Reshaping a nanobody against a bacterial acylphosphatase

The starting design is a nanobody (VHH) that sits against a mostly helical face of a bacterial acylphosphatase, using all three CDR loops and part of its framework. All structures and effects on binding described here are computed, not measured.

Target sequence: MIAYILTIYGKVQGVFYRDFVQENAKKLHITGWVKNETDGSVSAFVQGERGNLLALIDILETGPSHADVTRIEKTALLPEESLKEFTIK

Starting nanobody: QVQLVETGGGLVQPGGSLKLSCAASGSISHITIMGWYRQAPGKQRELVATMTKLGSTSSEDSVKGRFTISRDNAKNTVYLQMNSLKPEDTAVYYCNAVSTRRRYYDYWGQGTQVTVSS

Numbering runs sequentially along each chain, without an antibody scheme. CDR1 rests on target Leu28, Ala55 and Ile59. CDR2 reaches target His29 and the stretch around Asn52, while CDR3 spans target Phe20, Asn24, Lys27, Ile59 and Thr62. Each step replaces nanobody residues in the current lead, the best design so far.

Q: What follows from changing Arg103 to Thr and Tyr104 to Asn in CDR3? Arg103 grazes target Thr62 and Ser65. Tyr104 lies against target Phe20, Asn24 and Ile59 and hydrogen-bonds to Asn24.

A: Computed binding goes down sharply, and the starting design stays. The variant cannot be placed reliably, plausibly because a small amide cannot cover the hydrophobic surface beneath the ring.

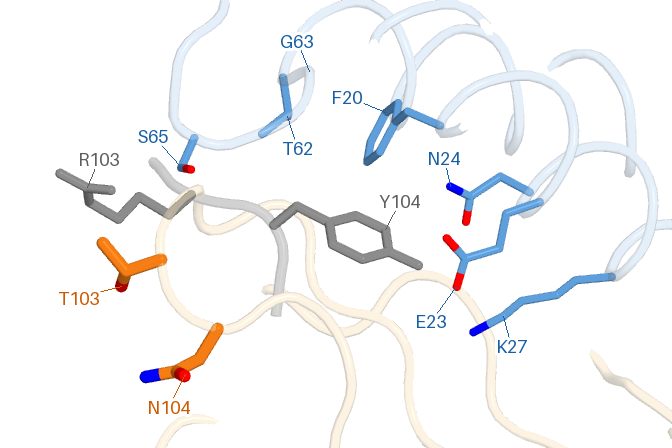
Tyr104 to Asn and Arg103 to Thr are overlaid on the earlier pose, with old side chains gray, new ones orange and target residues, including Phe20, Asn24 and Thr62, blue. Each close-up shows one of several predicted models, with close polar atoms joined by dashes; a bond that most other predictions lack is treated as absent in the text.

Q: How about Ser56 to Thr in CDR2 and Thr100 to Leu in CDR3? Ser56 hydrogen-bonds to target Glu49 and touches Gly51; Thr100 meets target Ile59 and Thr62.

A: The pair is predicted to strengthen binding and enters the current lead. Leu100 keeps the old contacts and adds target Asp58. Thr56 retains only target Gly51, and nanobody Thr32 leaves target Ala55. Leucine's broader coverage of the helix may outweigh the lost hydrogen bond.

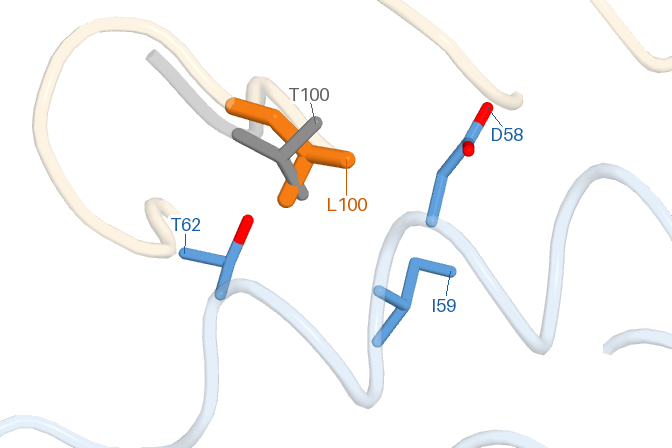
Thr100 to Leu appears beside target Asp58, Ile59 and Thr62.

Q: What comes of Ile28 to Thr, Ile33 to Leu, Lys53 to Ser and Arg102 to Gly? Only Ile33, in CDR1, has lasting contacts, with target Leu28 and Ile59.

A: The variant ranks better, and all four replacements carry forward. Leu33 keeps target Leu28 and trades Ile59 for Lys27, while Gly102 brushes target Thr62. Leucine's shape may fit better, or shedding two positive charges may help; this step cannot separate them.

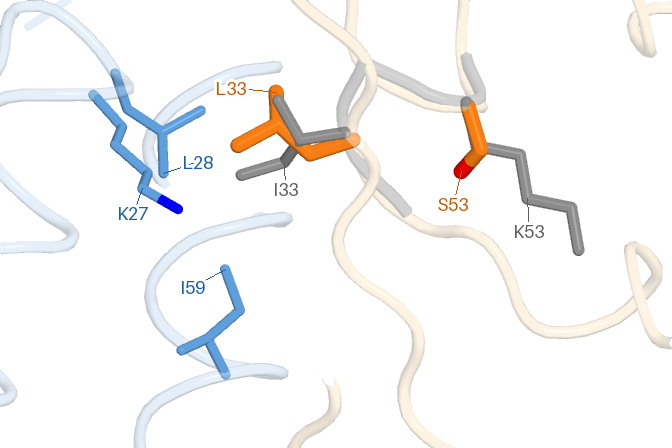
Ile33 to Leu and Lys53 to Ser are shown with target Lys27, Leu28 and Ile59.

Q: How does CDR2 take Thr50 to Trp and Ser59 to Leu? Thr50 hydrogen-bonds to the backbone of target Lys27, and Ser59 skims target His29.

A: These replacements are predicted to impair binding severely and are dropped. No dependable arrangement emerges. Tryptophan may be too bulky so near the target's backbone, though the leucine could contribute.

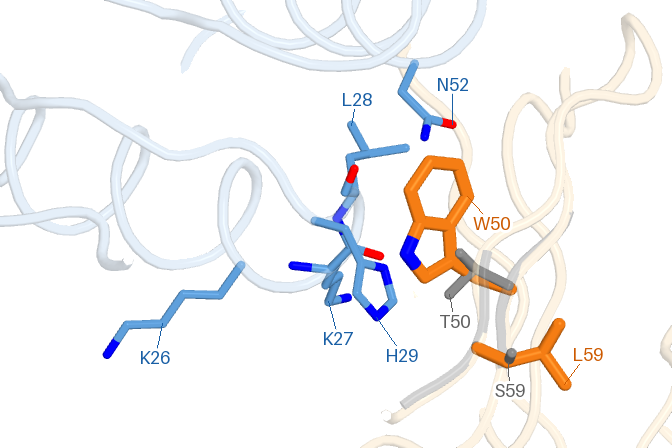
Thr50 to Trp and Ser59 to Leu are overlaid on the earlier pose near target Lys27 and His29.

Q: What about Leu33 to Glu, Thr56 to Pro, Leu100 to Met and Arg103 to Thr? Leu33 touches target Lys27 and Leu28, and Thr56 target Gly51. Leu100 covers target Asp58, Ile59 and Thr62, while Arg103 grazes target Thr62 and Ser65.

A: The variant ranks far worse and is discarded. Its placement is uncertain, but a charge beside hydrophobic target Leu28 and a proline constraining CDR2 are reasonable suspects.

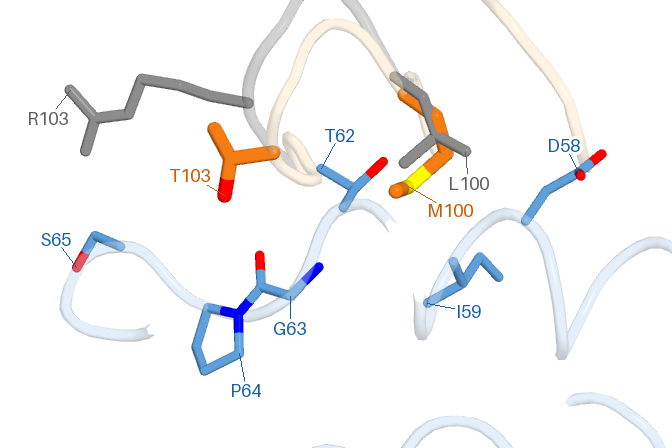
Leu100 to Met and Arg103 to Thr are overlaid on the earlier pose near target Asp58, Ile59, Thr62 and Ser65.

Q: What happens with Arg103 to Glu and Asp106 to Ala? Arg103 skims target Thr62 and Ser65. Asp106 forms a salt bridge with target Lys27, close to the similarly charged target Glu23.

A: Computed binding goes down steeply, so the current lead stands. Glu103 brushes target Thr62, Ala106 has no lasting partner, and nanobody Asn96 loses its hydrogen bond to target Lys27. Releasing that lysine probably costs more than easing the repulsion gains.

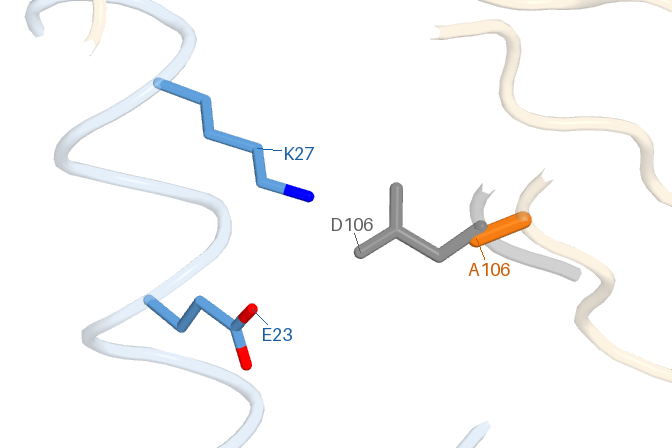
Asp106 to Ala appears with target Glu23 and Lys27.

Q: How do Ser58 to Gly, Ser59 to Tyr, Arg103 to Leu and Tyr104 to Phe fare? Ser58 touches target His29 and hydrogen-bonds to Asn52; nanobody Ser59 and Arg103 make only glancing contacts. Tyr104 covers target Phe20, Asn24 and Ile59, here hydrogen-bonding to both Asn24 and Lys27.

A: Together they are predicted to weaken binding greatly, and none is kept. Phe104 preserves the ring contacts without the hydrogen bonds, while Tyr59 and Leu103 remain peripheral. Target His29 now bonds to nanobody Thr50 and the Gly58 backbone instead of framework Glu60. Losing the hydroxyls at 58 and 104 may explain the decline.

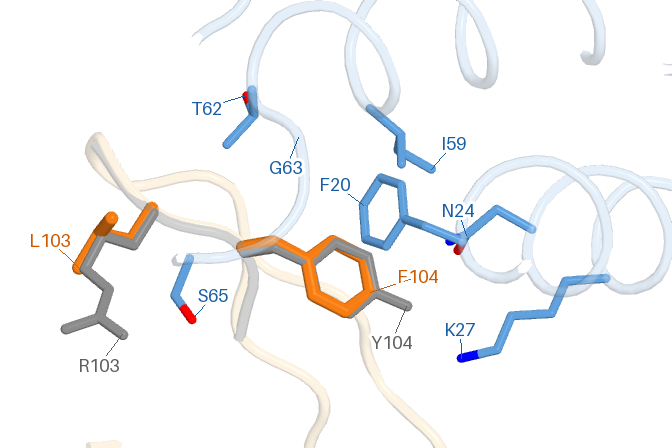
Tyr104 to Phe and Arg103 to Leu are shown with target Phe20, Asn24, Lys27 and Thr62.

Q: What results from Ser58 to Arg and Asn96 to Glu? Ser58 meets target His29 and Asn52, and Asn96, in CDR3, hydrogen-bonds to target Lys27.

A: The pair ranks far worse and is set aside. Glu96 gains a salt bridge to target Lys27 but sits near Glu23. Arg58 touches target His29 without bonding to Asn52, and framework Leu47 loses target Lys27 and His29. Repulsion and rearrangement around the long arginine may outweigh the new bridge.

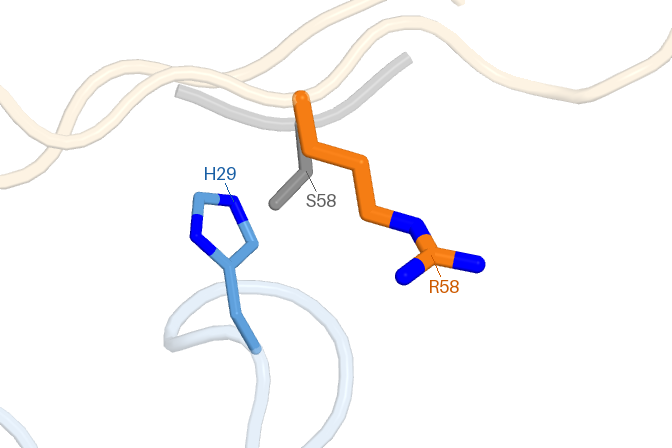
Ser58 to Arg appears beside target His29, with the old nanobody overlaid on the new pose.

Q: What about His30 to Gly and Thr32 to Val in CDR1, with Arg101 to Ala in CDR3? Thr32 rests on target Ile59; the others have no persistent contact.

A: Computed binding goes up, making this the current lead. Val32 still meets target Ile59, and the other two still lack partners, so the contacts do not explain the gain. Exchanging a hydroxyl for a methyl may simply suit a hydrophobic neighbor.

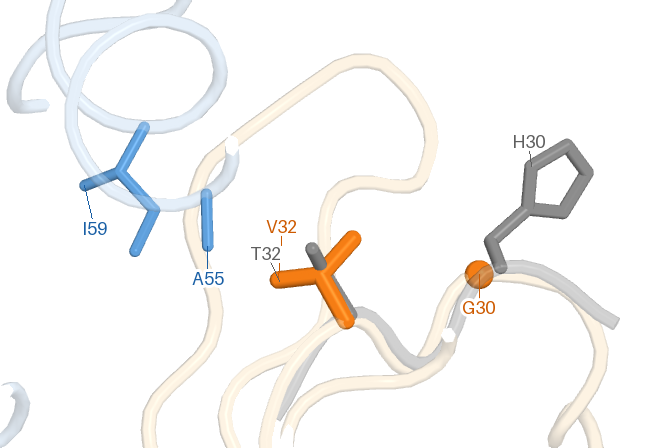
Thr32 to Val and His30 to Gly are shown with target Ala55 and Ile59.

Q: What follows Leu33 to Gln, Thr56 to Gly, Ser58 to Tyr and Ser59 to Gly? Leu33 touches target Lys27 and Leu28, Thr56 target Gly51, and Ser58 target His29 and Asn52. Ser59 grazes that histidine.

A: This step is predicted to impair binding heavily and is not kept. Gln33 retains only target Leu28, Tyr58 only target His29, and the glycines make little or no contact. Nanobody Leu54 reaches target Leu54, but framework Leu47 and Glu60 both lose their hold on target His29, suggesting that tyrosine crowds this spot.

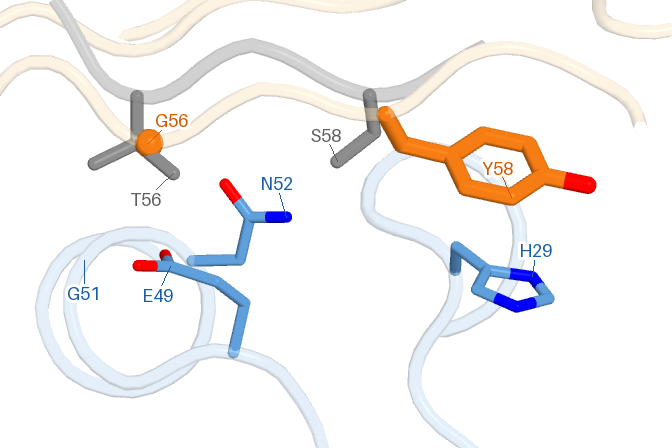
Ser58 to Tyr and Thr56 to Gly appear with target His29, Glu49, Gly51 and Asn52.

Q: How about Leu33 to Ile, Thr52 to Ser, Ser58 to Gly and Tyr104 to Phe? Leu33 meets target Lys27 and Leu28, and Thr52 target Ala55. Alongside their other contacts, Ser58 and Tyr104 hydrogen-bond to target Asn52 and Asn24, respectively.

A: The variant ranks far worse, leaving the current lead unchanged. Ile33 adds target Ile59, but Ser52 loses target Ala55. Both hydrogen bonds disappear, as does framework Glu60's bond to target His29. New bonds to that histidine from nanobody Thr50 and Gly58 apparently do not compensate.

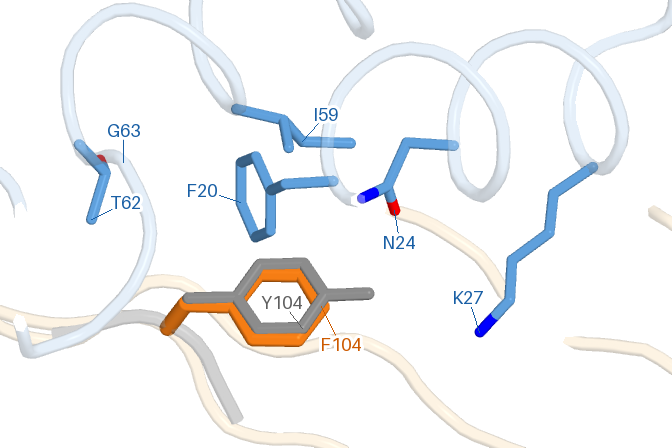
Tyr104 to Phe is shown with target Phe20, Asn24 and Ile59.

Q: What do Thr56 to Glu and Ser59 to Leu do? Thr56 lies against target Gly51, and Ser59 brushes target His29.

A: They are predicted to weaken binding markedly and are dropped. Glu56 keeps target Gly51 but presses against Glu49, while Leu59 still only brushes target His29. Repulsion between the carboxylates is the likeliest cause.

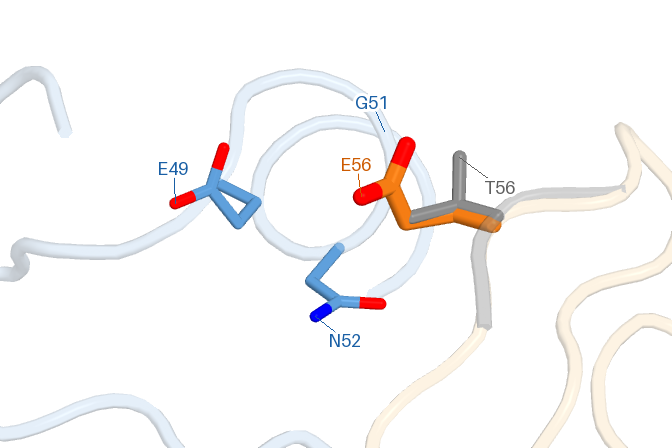
Thr56 to Glu appears beside target Glu49, Gly51 and Asn52.

Q: What comes of Ser59 to Arg, Asn96 to Lys, Arg103 to Lys and Tyr104 to Asp? Ser59 and Arg103 are peripheral, Asn96 bonds to target Lys27, and Tyr104 covers target Phe20, Asn24 and Ile59.

A: Computed binding goes far down, and nothing carries forward. The nanobody sits differently: Arg59 grazes target Arg50, and the other three hold no lasting contact. Losing the ring and putting a positive charge near target Lys27 could each unsettle the earlier pose.

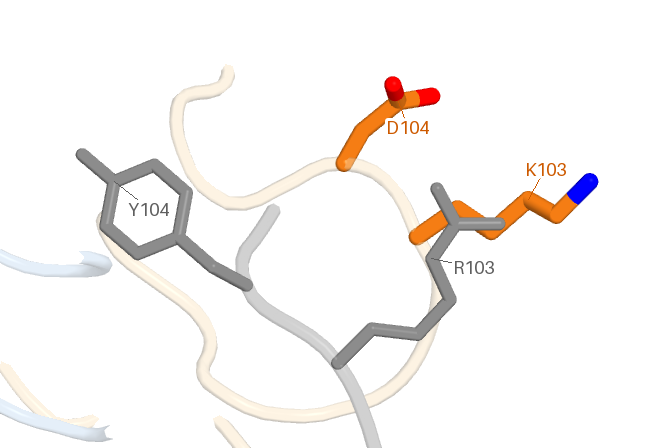
Tyr104 to Asp and Arg103 to Lys are shown with the old nanobody overlaid on the new pose.

Q: How do Thr50 to Ser, Ser58 to Asn and Tyr104 to Ser fare? Thr50 now only skims target Lys27 and His29. Ser58 meets target His29 and Asn52, and Tyr104 target Phe20, Asn24 and Ile59.

A: The combination ranks far worse and is discarded. Ser50 bonds to the backbone of target Lys27, and Asn58 keeps serine's contacts while adding target Leu28. Ser104 retains target Phe20 and gains a backbone bond to Gly63 but loses Asn24 and Ile59, making the missing ring the main suspect.

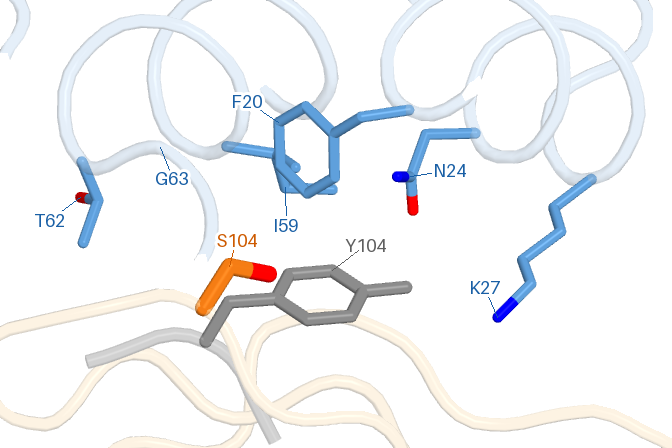
Tyr104 to Ser appears with target Phe20, Asn24, Ile59 and Gly63.

Q: What happens with Thr50 to Val and Tyr104 to Pro? Thr50 lightly touches target Lys27 and His29, while Tyr104 rests on target Phe20, Asn24 and Ile59.

A: The pair is predicted to impair binding greatly and is not kept. No reliable complex emerges. Proline removes the aromatic ring and may also distort CDR3.

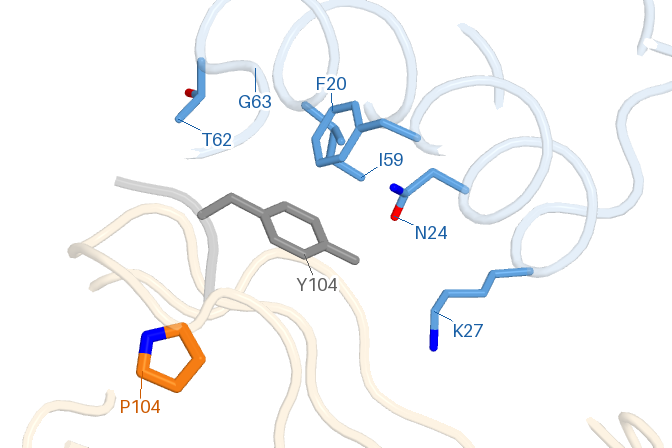
Tyr104 to Pro is overlaid on the earlier pose near target Phe20, Asn24 and Ile59.

Q: What about Leu33 to Ile, Thr56 to Ser, Val98 to Ile and Leu100 to Thr? Leu33 touches target Lys27 and Leu28, and Thr56 target Gly51. Val98 meets target Lys27 and Ile59, and Leu100 target Asp58, Ile59 and Thr62.

A: Computed binding goes down sharply, so the current lead stays. Ser56 and Thr100 hydrogen-bond to target Glu49 and Asp58, respectively, but target Lys27 loses its contacts at nanobody positions 33 and 98 and its bond to Asn96. The added hydrogen bonds seem not to repay a looser fit around that lysine.

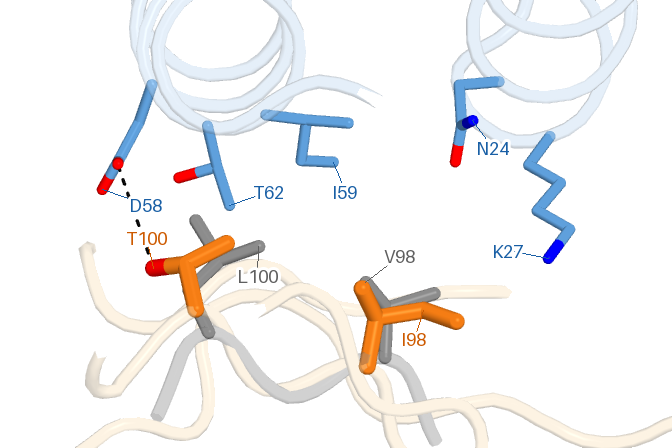
Leu100 to Thr and Val98 to Ile appear with target Lys27, Asp58, Ile59 and Thr62.

The best design overall ranks far better than the start and has a confidently predicted interface. It carries Ile28 to Thr, His30 to Gly, Thr32 to Val, Ile33 to Leu, Lys53 to Ser, Ser56 to Thr, Thr100 to Leu, Arg101 to Ala and Arg102 to Gly.

Final nanobody: QVQLVETGGGLVQPGGSLKLSCAASGSTSGIVLMGWYRQAPGKQRELVATMTSLGTTSSEDSVKGRFTISRDNAKNTVYLQMNSLKPEDTAVYYCNAVSLAGRYYDYWGQGTQVTVSS

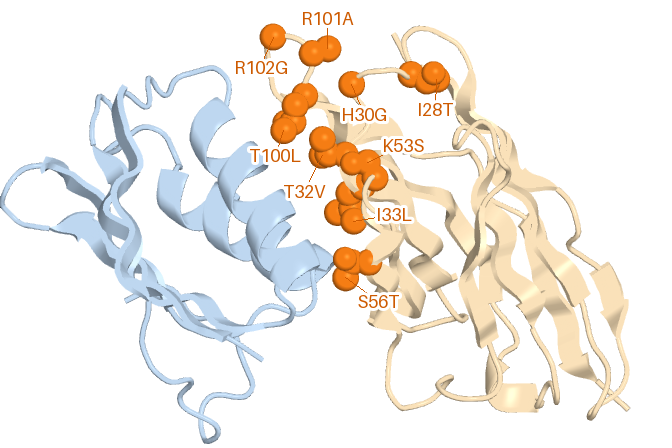
The final complex has the target in pale blue and the nanobody in pale orange, with side chains that differ from the start as orange spheres.

Because replacements always come in groups, preferences at single positions are inferences. The predictions favor hydrophobic Val32, Leu33, Val98 and Leu100 on the nanobody, covering the helical surface around target Leu28 and Ile59. They favor Tyr104, with its ring on target Phe20 and a hydrogen bond to Asn24. Target Lys27 appears best served by nonpolar neighbors together with nanobody Asn96 and the Asp106 salt bridge. In CDR2, small hydroxyl-bearing Thr52, Thr56 and Ser58 are favored, with framework Leu47 and Glu60 holding target His29.

The predictions disfavor losing the tyrosine at nanobody position 104, adding bulk at 50 or 58, placing polar residues at 33, and introducing acids beside target Glu49 or Glu23. Even nanobody Ser59 and Arg103 deserve caution: their contacts are faint, yet every variant replacing either ranks far worse.